Designing a nanobody against a Streptomyces DUF6303 family protein

The target was a DUF6303 family protein from Streptomyces: MSRLEGPREFVAQLSVWEGCWRLYVVVLGSAERWPEFSFGRGLVVPSVQERSRALDRLGYVLADGARWEWSEDSEIPDDPGSPVLLIGSVRVCSRTEAAL

The starting nanobody, numbered sequentially along its chain, was: QVQLVESGGGSVQAGGSLRLSCAASGSTTRRLNYGWFRQAPGKEREGVAALPYLGGSTYYANSVKGRFTVSLDNAKNTVYLQMNSLKPEDTALYYCAAKRVGRPPASGPDSMQYWGQGTQVTVSA

Modelled complex:
């Protein structure tokens, strides 16, 4: 395997912003905005299938063995009475690199 | 609202090591994705390493993979870049940058919200 020592991995992060779940891929070194997908209006957590379809539209697939991980915080960091902020994350690879 | 201050730059001979630090301070330093970037004279700024929030997984540019390691000390709100087996090609101004999770990518070429002033790394042959 003369190319990379394996597919380059990124993290995708998922949280609510302005009434919509937003999924974006943290891409270091890009001069452009990180790839982002906004789900329709609503606060129901997107299903695993919906998240996978969104990643595919962005050109990414889950990395081998990756699982969605969840964390919670307060929307206002020092105010535990503020609404809960749920944050999902998962390791992903570029679809092109994963196929090679 | 977040200030990033880099330190630890300097001059070193090829094959040597340096450890860069990035201290984060301000009203809140929670839920930050961190990245290290570098810019050599006459070249575009490039991403070197990233430490995503909640990420177990770090990222590295191919040119530094296996030589550089990024880590976070949560108690000190300080991100480190350990640089080993340095090469003259690693000579650059190194920047720490951060983006808070829970907001869409910020406008701007790198999608980062907060930037440090940079610290110079010079690797002589």
């Amino acid at each position: 395997m003369s190319r990379l020592e394996g597919p380059r991995e990124f993290v995708a992060q998922l949280s609510v912003w302005e009434g919509c779940w937003r999924l974006y891929v943290v891409v270091l070194g890009s001069a452009e905005r990180w790839p982002e997908f906004s789900f329709g209006r609503g606060l129901v957590v997107p299903s695993v299938q919906e998240r996978s379809r969104a990643l595919d539209r962005l050109g990414y697939v889950l990395a081998d063995g990756a699982r969605w991980e969840w964390s919670e915080d307060s929307e206002i960091p020092d105010d535990p009475g503020s609404p809960v902020l749920l944050i999902g994350s998962v390791r992903v690879c570029s679809r092109t690199e994963a196929a090679l | 609202q977040v200030q990033l201050v880099e330190s630890g730059g300097g001059s070193v001979q090829a094959g040597g090591s340096l450890r860069l630090s990035c201290a984060a301070s301000g009203s809140t330093t929670r839920r930050l994705n961190y990245g290290w970037f570098r810019q050599a004279p006459g070249k575009e700024r490039e991403g070197v390493a990233a430490l995503p929030y909640l990420g177990g997984s770090t990222y590295y540019a191919n040119s530094v993979k296996g030589r550089f390691t990024v880590s976070l000390d949560n108690a000190k709100n300080t991100v480190y870049l350990q640089m080993n087996s340095l090469k003259p090609e690693d000579t650059a101004l190194y920047y720490c940058a951060a983006k808070r999770v829970g907001r869409p990518p910020a406008s701007g070429p790198d999608s980062m919200q907060y930037w440090g002033q940079g610290t110079q790394v010079t690797v002589s042959a």

None of these binders was made or tested, so every structure and binding effect described is a computed prediction.

Step 1, Pro105→Tyr in the binder's CDR3, reduced predicted binding relative to the starting design, the initial baseline. The proline had rested against target Tyr24, Trp34 and Glu36, with its backbone hydrogen-bonded to target Arg33. The variant could not be placed reliably, so a poor fit of the larger ring was only a possible explanation.

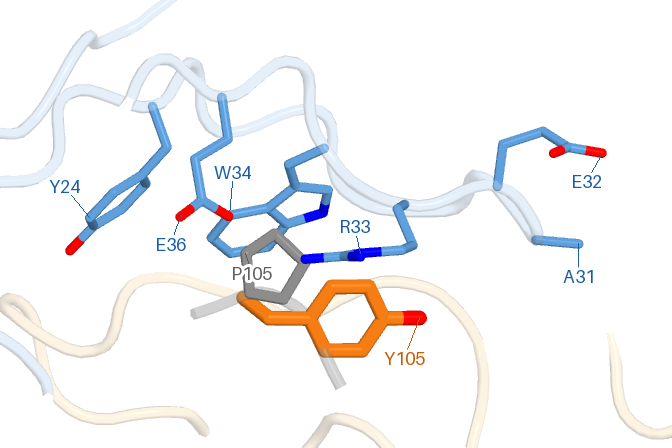
Pro105→Tyr, with the old side chain gray, the new one orange, and target residues including Tyr24, Trp34 and Glu36 blue. Only one of the repeated predictions is pictured each time, with dashes for its possible hydrogen bonds; only those that persist from model to model count as bonds in the text.

In step 2, Arg31→Tyr in CDR1 was predicted to impair binding. The arginine had formed a salt bridge with target Asp73, hydrogen-bonded to the backbone of target Ser74 and touched target Leu85. No dependable model of the new complex emerged, but a neutral tyrosine could not have replaced the charge pairing.

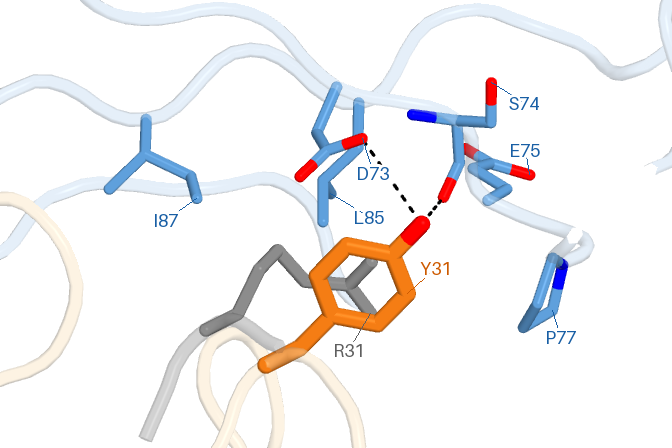
Arg31→Tyr with target Asp73, Ser74 and Leu85.

Step 3 made the change Ser111→Glu in CDR3, and predicted binding was reduced. Glutamate lay against target Arg33 and Trp34 but lost the serine's hydrogen bond to the Trp34 backbone. A hydroxyl can donate a hydrogen bond and a carboxylate cannot, which may have mattered here. Binder Arg31 also lost its bond to target Ser74.

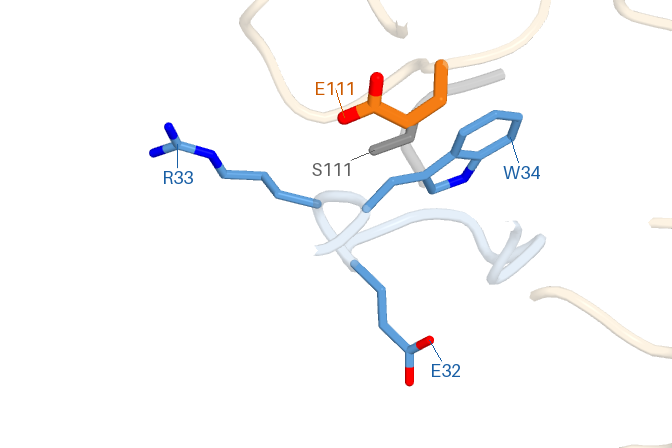
Ser111→Glu with target Glu32, Arg33 and Trp34.

Arg30→Tyr in CDR1, step 4, reduced predicted binding. Tyrosine kept the contact with target Pro77 but gave up the salt bridge to target Asp73, suggesting that positive charge was useful beside this acidic residue.

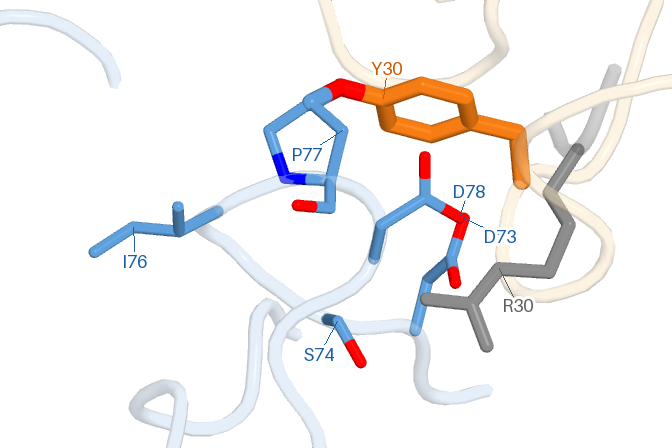
Arg30→Tyr with target Asp73, Pro77 and Asp78.

Step 5, Ser111→Phe, was predicted to impair binding. The ring leaned on target Arg33, and both the packing and the hydrogen bond with target Trp34 disappeared. Since glutamate had lost the same bond, the position probably needed a small hydroxyl able to reach the target's main chain.

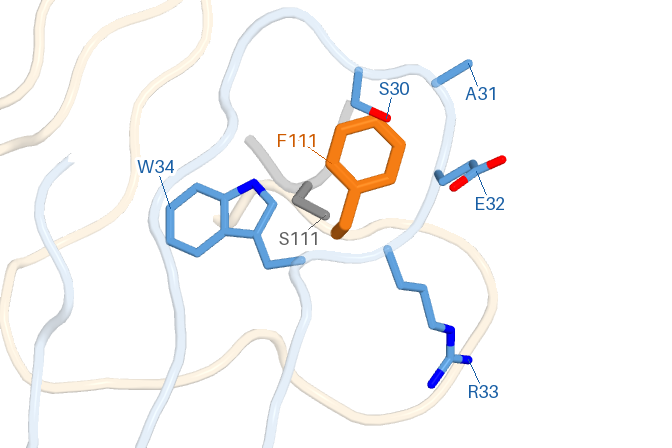
Ser111→Phe with target Glu32, Arg33 and Trp34.

Step 6 combined Thr28→Arg + Asn33→Ser + Leu54→Trp + Ser57→Arg across CDR1 and CDR2, and greatly reduced predicted binding. In the baseline, Thr28 touched target Pro77, Asn33 hydrogen-bonded to target Gln13, and Leu54 lay on target Ser71 and Ile87, while Ser57 had no consistent partner. The variant's placement was uncertain, and no single change could be blamed.

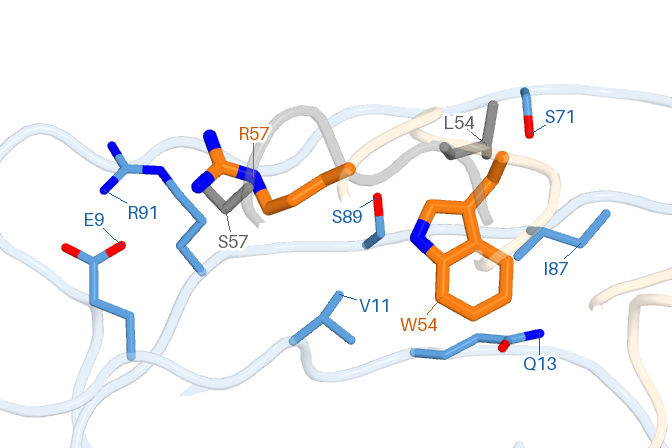
Leu54→Trp + Ser57→Arg with target Val11, Gln13, Ser71 and Ile87.

Step 7, Asp110→Ser in CDR3, greatly improved predicted binding. Aspartate had bonded through its backbone to target Trp34, whereas serine hydrogen-bonded to the backbone of target Ala31. The binder's framework Phe37 moved from target Leu28 to Ser30 and Ala31, and binder Asn33 traded its bond to target Gln13 for contact with Leu28. A small neutral side chain plausibly suited this target loop, which carries the acidic Glu32. The variant became the baseline.

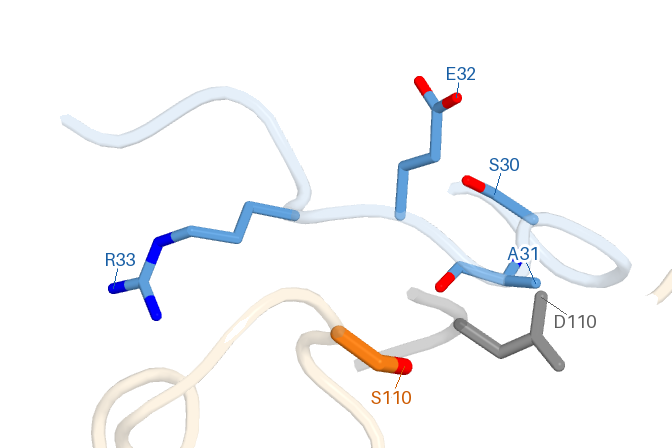
Asp110→Ser with target Ser30, Ala31, Glu32 and Arg33.

With Met112→Tyr in CDR3, step 8, predicted binding was improved. Both side chains met target Trp34, but an aromatic ring may have offered the indole a broader, more rigid partner. Binder Asn33 also reached Trp34 and regained its bond to target Gln13, although it and binder Ala50 left target Leu28. Tyr112 joined Ser110 in the baseline.

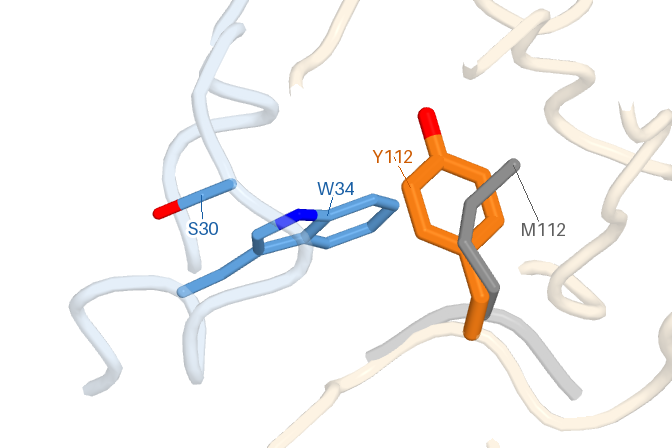
Met112→Tyr with target Ser30 and Trp34.

In step 9, Gly108→Asp in CDR3 was predicted to impair binding severely. Its backbone hydrogen bond to target Arg33 survived, so the local contacts did not explain the loss. Farther away, binder Tyr59 lost its bonds to the backbone of target Val11 and Val26, suggesting that replacing the flexible glycine disturbed how the nanobody sat.

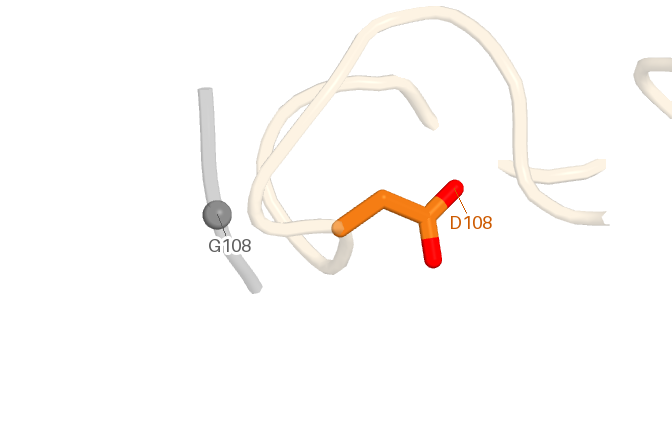
Gly108→Asp, with the old binder laid onto the new pose and no target residue near enough to draw.

Step 10, Tyr59→Leu + Arg103→Leu + Pro104→Tyr + Ala106→Tyr, greatly reduced predicted binding. Tyr59 in CDR2 had covered target Phe10, Val11, Val26 and Val27, making hydrogen bonds that a leucine side chain cannot. In CDR3, Arg103 and Pro104 had touched target Trp17, and the Ala106 backbone had bonded to target Arg33. The new complex was too uncertain to interpret, and the changes' effects could not be separated.

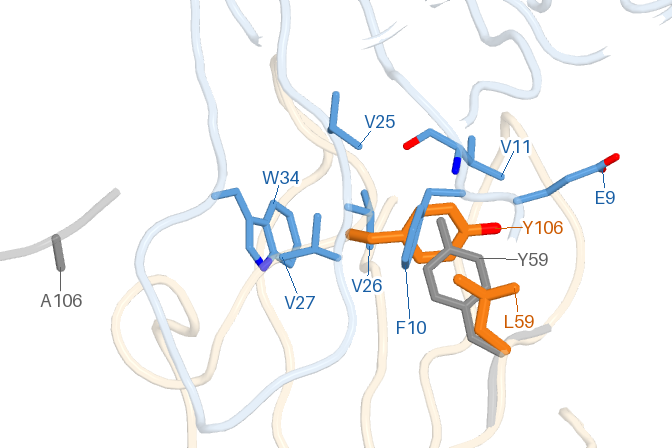
Tyr59→Leu + Ala106→Tyr, laid onto the earlier design's pose, with target Phe10, Val11, Val26 and Trp34.

Predicted binding was reduced by Gly108→Lys in step 11. Lysine found no lasting partner, the backbone bond to target Arg33 was lost, and binder Pro105 also left Arg33. With both charges now disfavored at position 108, glycine's small size or backbone freedom seemed the likelier requirement.

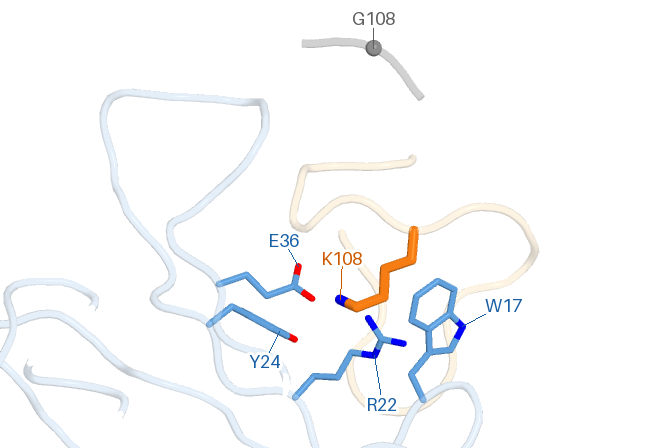
Gly108→Lys, with the old binder laid onto the new pose, and target Trp17, Arg22, Tyr24 and Glu36.

Step 12 brought Tyr59→Val + Val101→Thr + Pro105→Tyr + Pro109→Leu and was predicted to impair binding strongly. Besides removing Tyr59's broad contact surface, it altered CDR3 where Val101 met target Ile87, Pro105 met target Arg33 and Glu36, and Pro109 shared a main-chain hydrogen bond with Arg33. No trustworthy arrangement was found. Pro105→Tyr had been unfavorable alone and may have contributed.

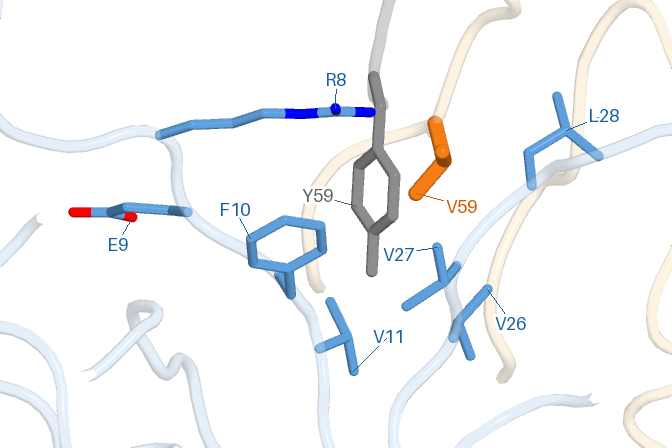
Tyr59→Val with target Phe10, Val11, Val26 and Val27.

In step 13, Pro52→Leu + Leu54→Phe + Gly108→Tyr + Ser110→Tyr greatly reduced predicted binding. The larger CDR2 residues added contact: Leu52 reached target Leu28 as well as Val11, and Phe54 settled on target Ser71 and Ile87. In CDR3, however, both tyrosines only grazed the target, and position 108 lost its bond to target Arg33. Bulk in CDR3 may have outweighed the added packing, though no change was isolated.

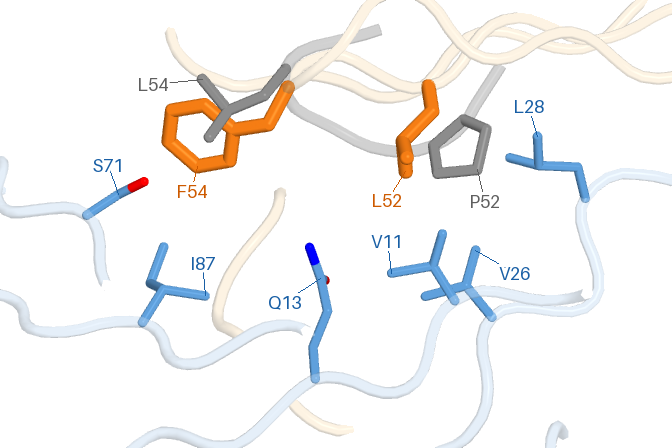
Pro52→Leu + Leu54→Phe with target Val11, Leu28, Ser71 and Ile87.

Step 14, Pro109→Gly in CDR3, left predicted binding essentially unchanged. Glycine still bonded to target Arg33 through its backbone, so the proline ring appeared dispensable, although neighboring binder Gly108 lost its own bond to Arg33. The baseline kept proline.

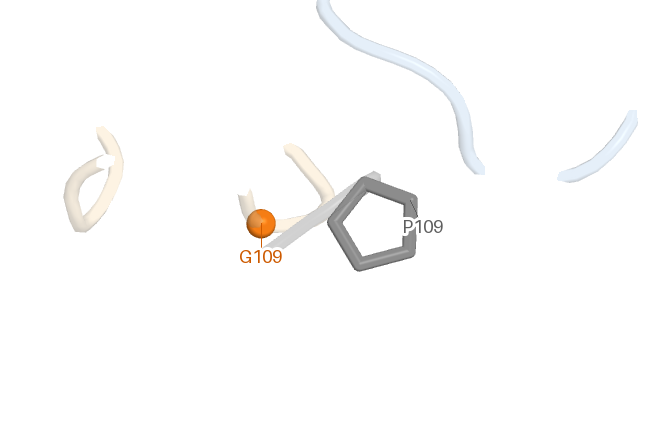
Pro109→Gly, with no target residue near enough to draw.

Step 15 combined Leu32→Tyr + Lys99→Phe + Arg100→Leu + Pro109→Gly and was predicted to improve binding. In CDR3, Phe99 took over the lysine's contacts with target Tyr24 and Trp34, plausibly a better match for those rings. Arg100 had only brushed Tyr24, whereas Leu100 lay against target Pro77, and Gly109 kept the main-chain bond to target Arg33. Binder position 32 in CDR1 had no consistent contact before or after.

The nanobody also shifted. Its Ser27 and Thr28 gained hydrogen bonds to target Asp78, while its Arg30 lost the salt bridge to target Asp73 and its Asn33 the bond to target Gln13. Pro109→Gly had been neutral alone, so the gain probably involved the other changes, but none could be singled out. All four entered the baseline.

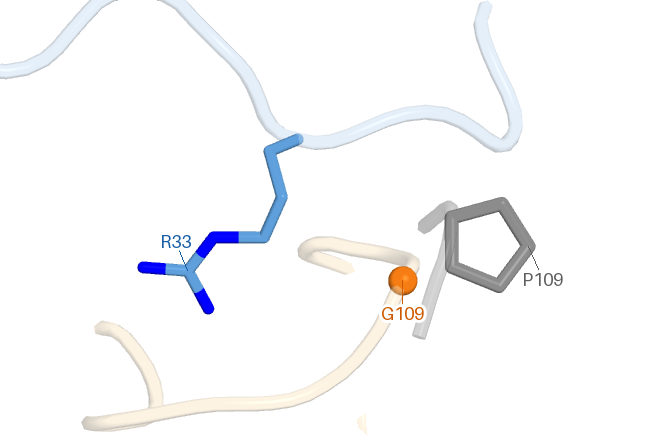
Pro109→Gly with target Arg33.

Step 16, Arg31→Gln + Arg103→Val + Ala106→Gln + Gly109→His, sharply reduced predicted binding. Gln31 lost the salt bridge to target Asp73 and the bond to target Ser74. Val103 stayed on target Trp17 but exchanged a bond to target Glu75 for a backbone bond to target Tyr24. Gln106 merely skimmed Trp17, and His109 lost the bond to target Arg33. Losing Arg31 was a plausible contributor, given step 2, but its share was unknown.

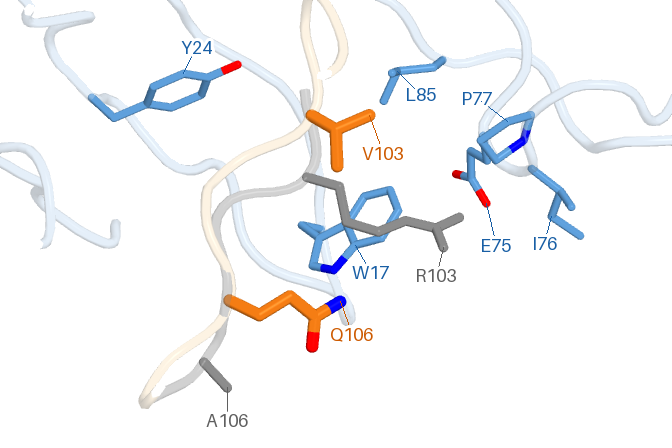
Arg103→Val + Ala106→Gln with target Trp17, Tyr24 and Glu75.

After Gly109→Arg in step 17, predicted binding was about the same. Arginine kept the main-chain bond to target Arg33 and added a salt bridge to target Glu32. The cost of desolvating and ordering a long charged side chain may have cancelled that attraction. Glycine stayed in the baseline.

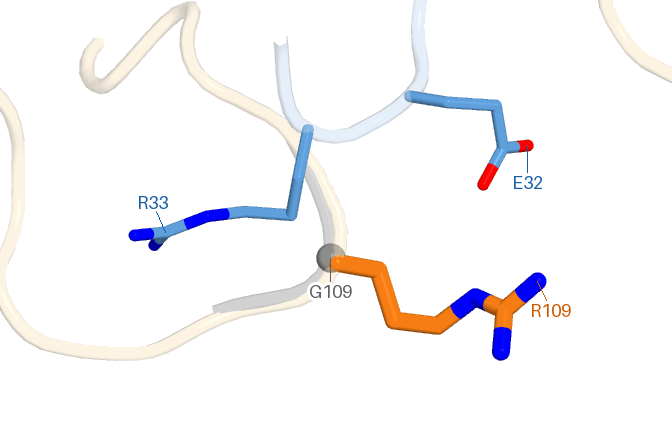
Gly109→Arg with target Glu32 and Arg33.

Step 18, Phe99→Lys + Arg103→Gly + Ser110→Asp + Tyr112→Met, was predicted to impair binding greatly. Three of these changes restored starting residues, and the binder moved on the target. Lys99 still met target Tyr24 and Trp34, but Asp110 lost the bond to target Ala31, and Met112 kept Trp34 while losing the tyrosine's packing and hydrogen bond with target Leu28. Gly103 hardly reached target Trp17 and lost the bond to target Glu75, so the reversions could not be given all the blame.

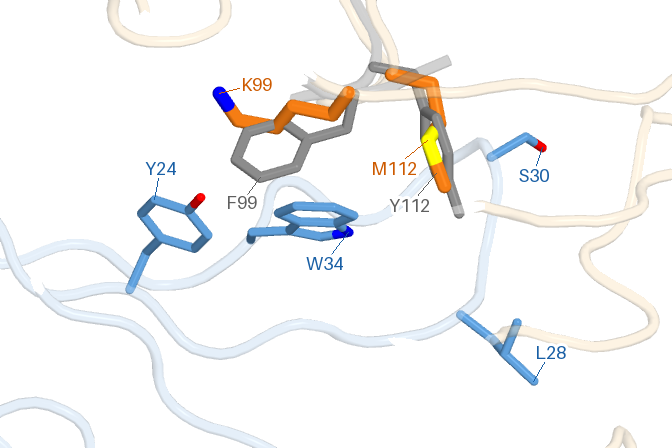
Tyr112→Met + Phe99→Lys with target Tyr24, Leu28 and Trp34.

The best design came from step 15 and carried Leu32→Tyr + Lys99→Phe + Arg100→Leu + Pro109→Gly + Asp110→Ser + Met112→Tyr. Its interface was modelled with confidence, and its predicted binding was greatly improved over the start.

Its sequence was: QVQLVESGGGSVQAGGSLRLSCAASGSTTRRYNYGWFRQAPGKEREGVAALPYLGGSTYYANSVKGRFTVSLDNAKNTVYLQMNSLKPEDTALYYCAAFLVGRPPASGGSSYQYWGQGTQVTVSA

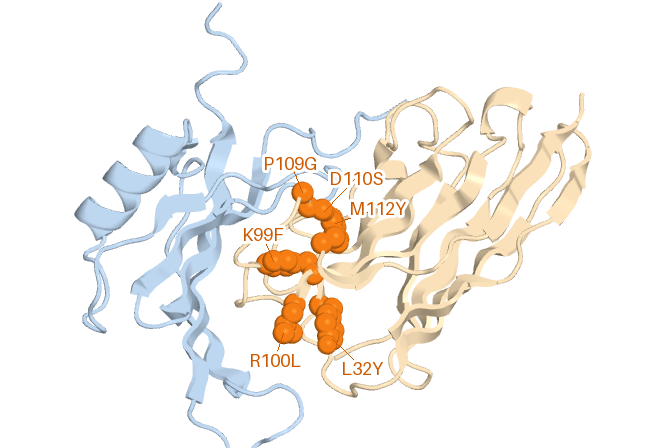
The whole final complex, with the target pale blue, the binder pale orange and side chains that differ from the start as orange spheres.

Overall, the predictions favored a CDR3 fitted closely to the target loop from Leu28 to Trp34. That meant serines at binder positions 110 and 111 to hydrogen-bond to the target's backbone, glycine at 108, and tyrosine at 112 against target Trp34 and Leu28. An aromatic residue at binder position 99 and a leucine at 100 were favored only as part of a group. Binder position 109 accepted proline, glycine or arginine, each keeping a backbone bond to target Arg33.

Elsewhere, the predictions favored keeping binder Arg31 paired with target Asp73, and proline at binder position 105. Binder Arg30 was preferred to tyrosine in the starting pose, although its salt bridge did not persist. Binder Tyr59, finally against target Leu28 and Gly29, Arg103 against target Trp17, and the hydrophobic Leu54 and Val101 against target Ile87 also carried the interface, but were never changed alone. The changes to avoid in the binder, by these predictions, were charged residues at 108, acidic ones at 110 or 111, and aromatic rings at 30, 31, 105 or 111.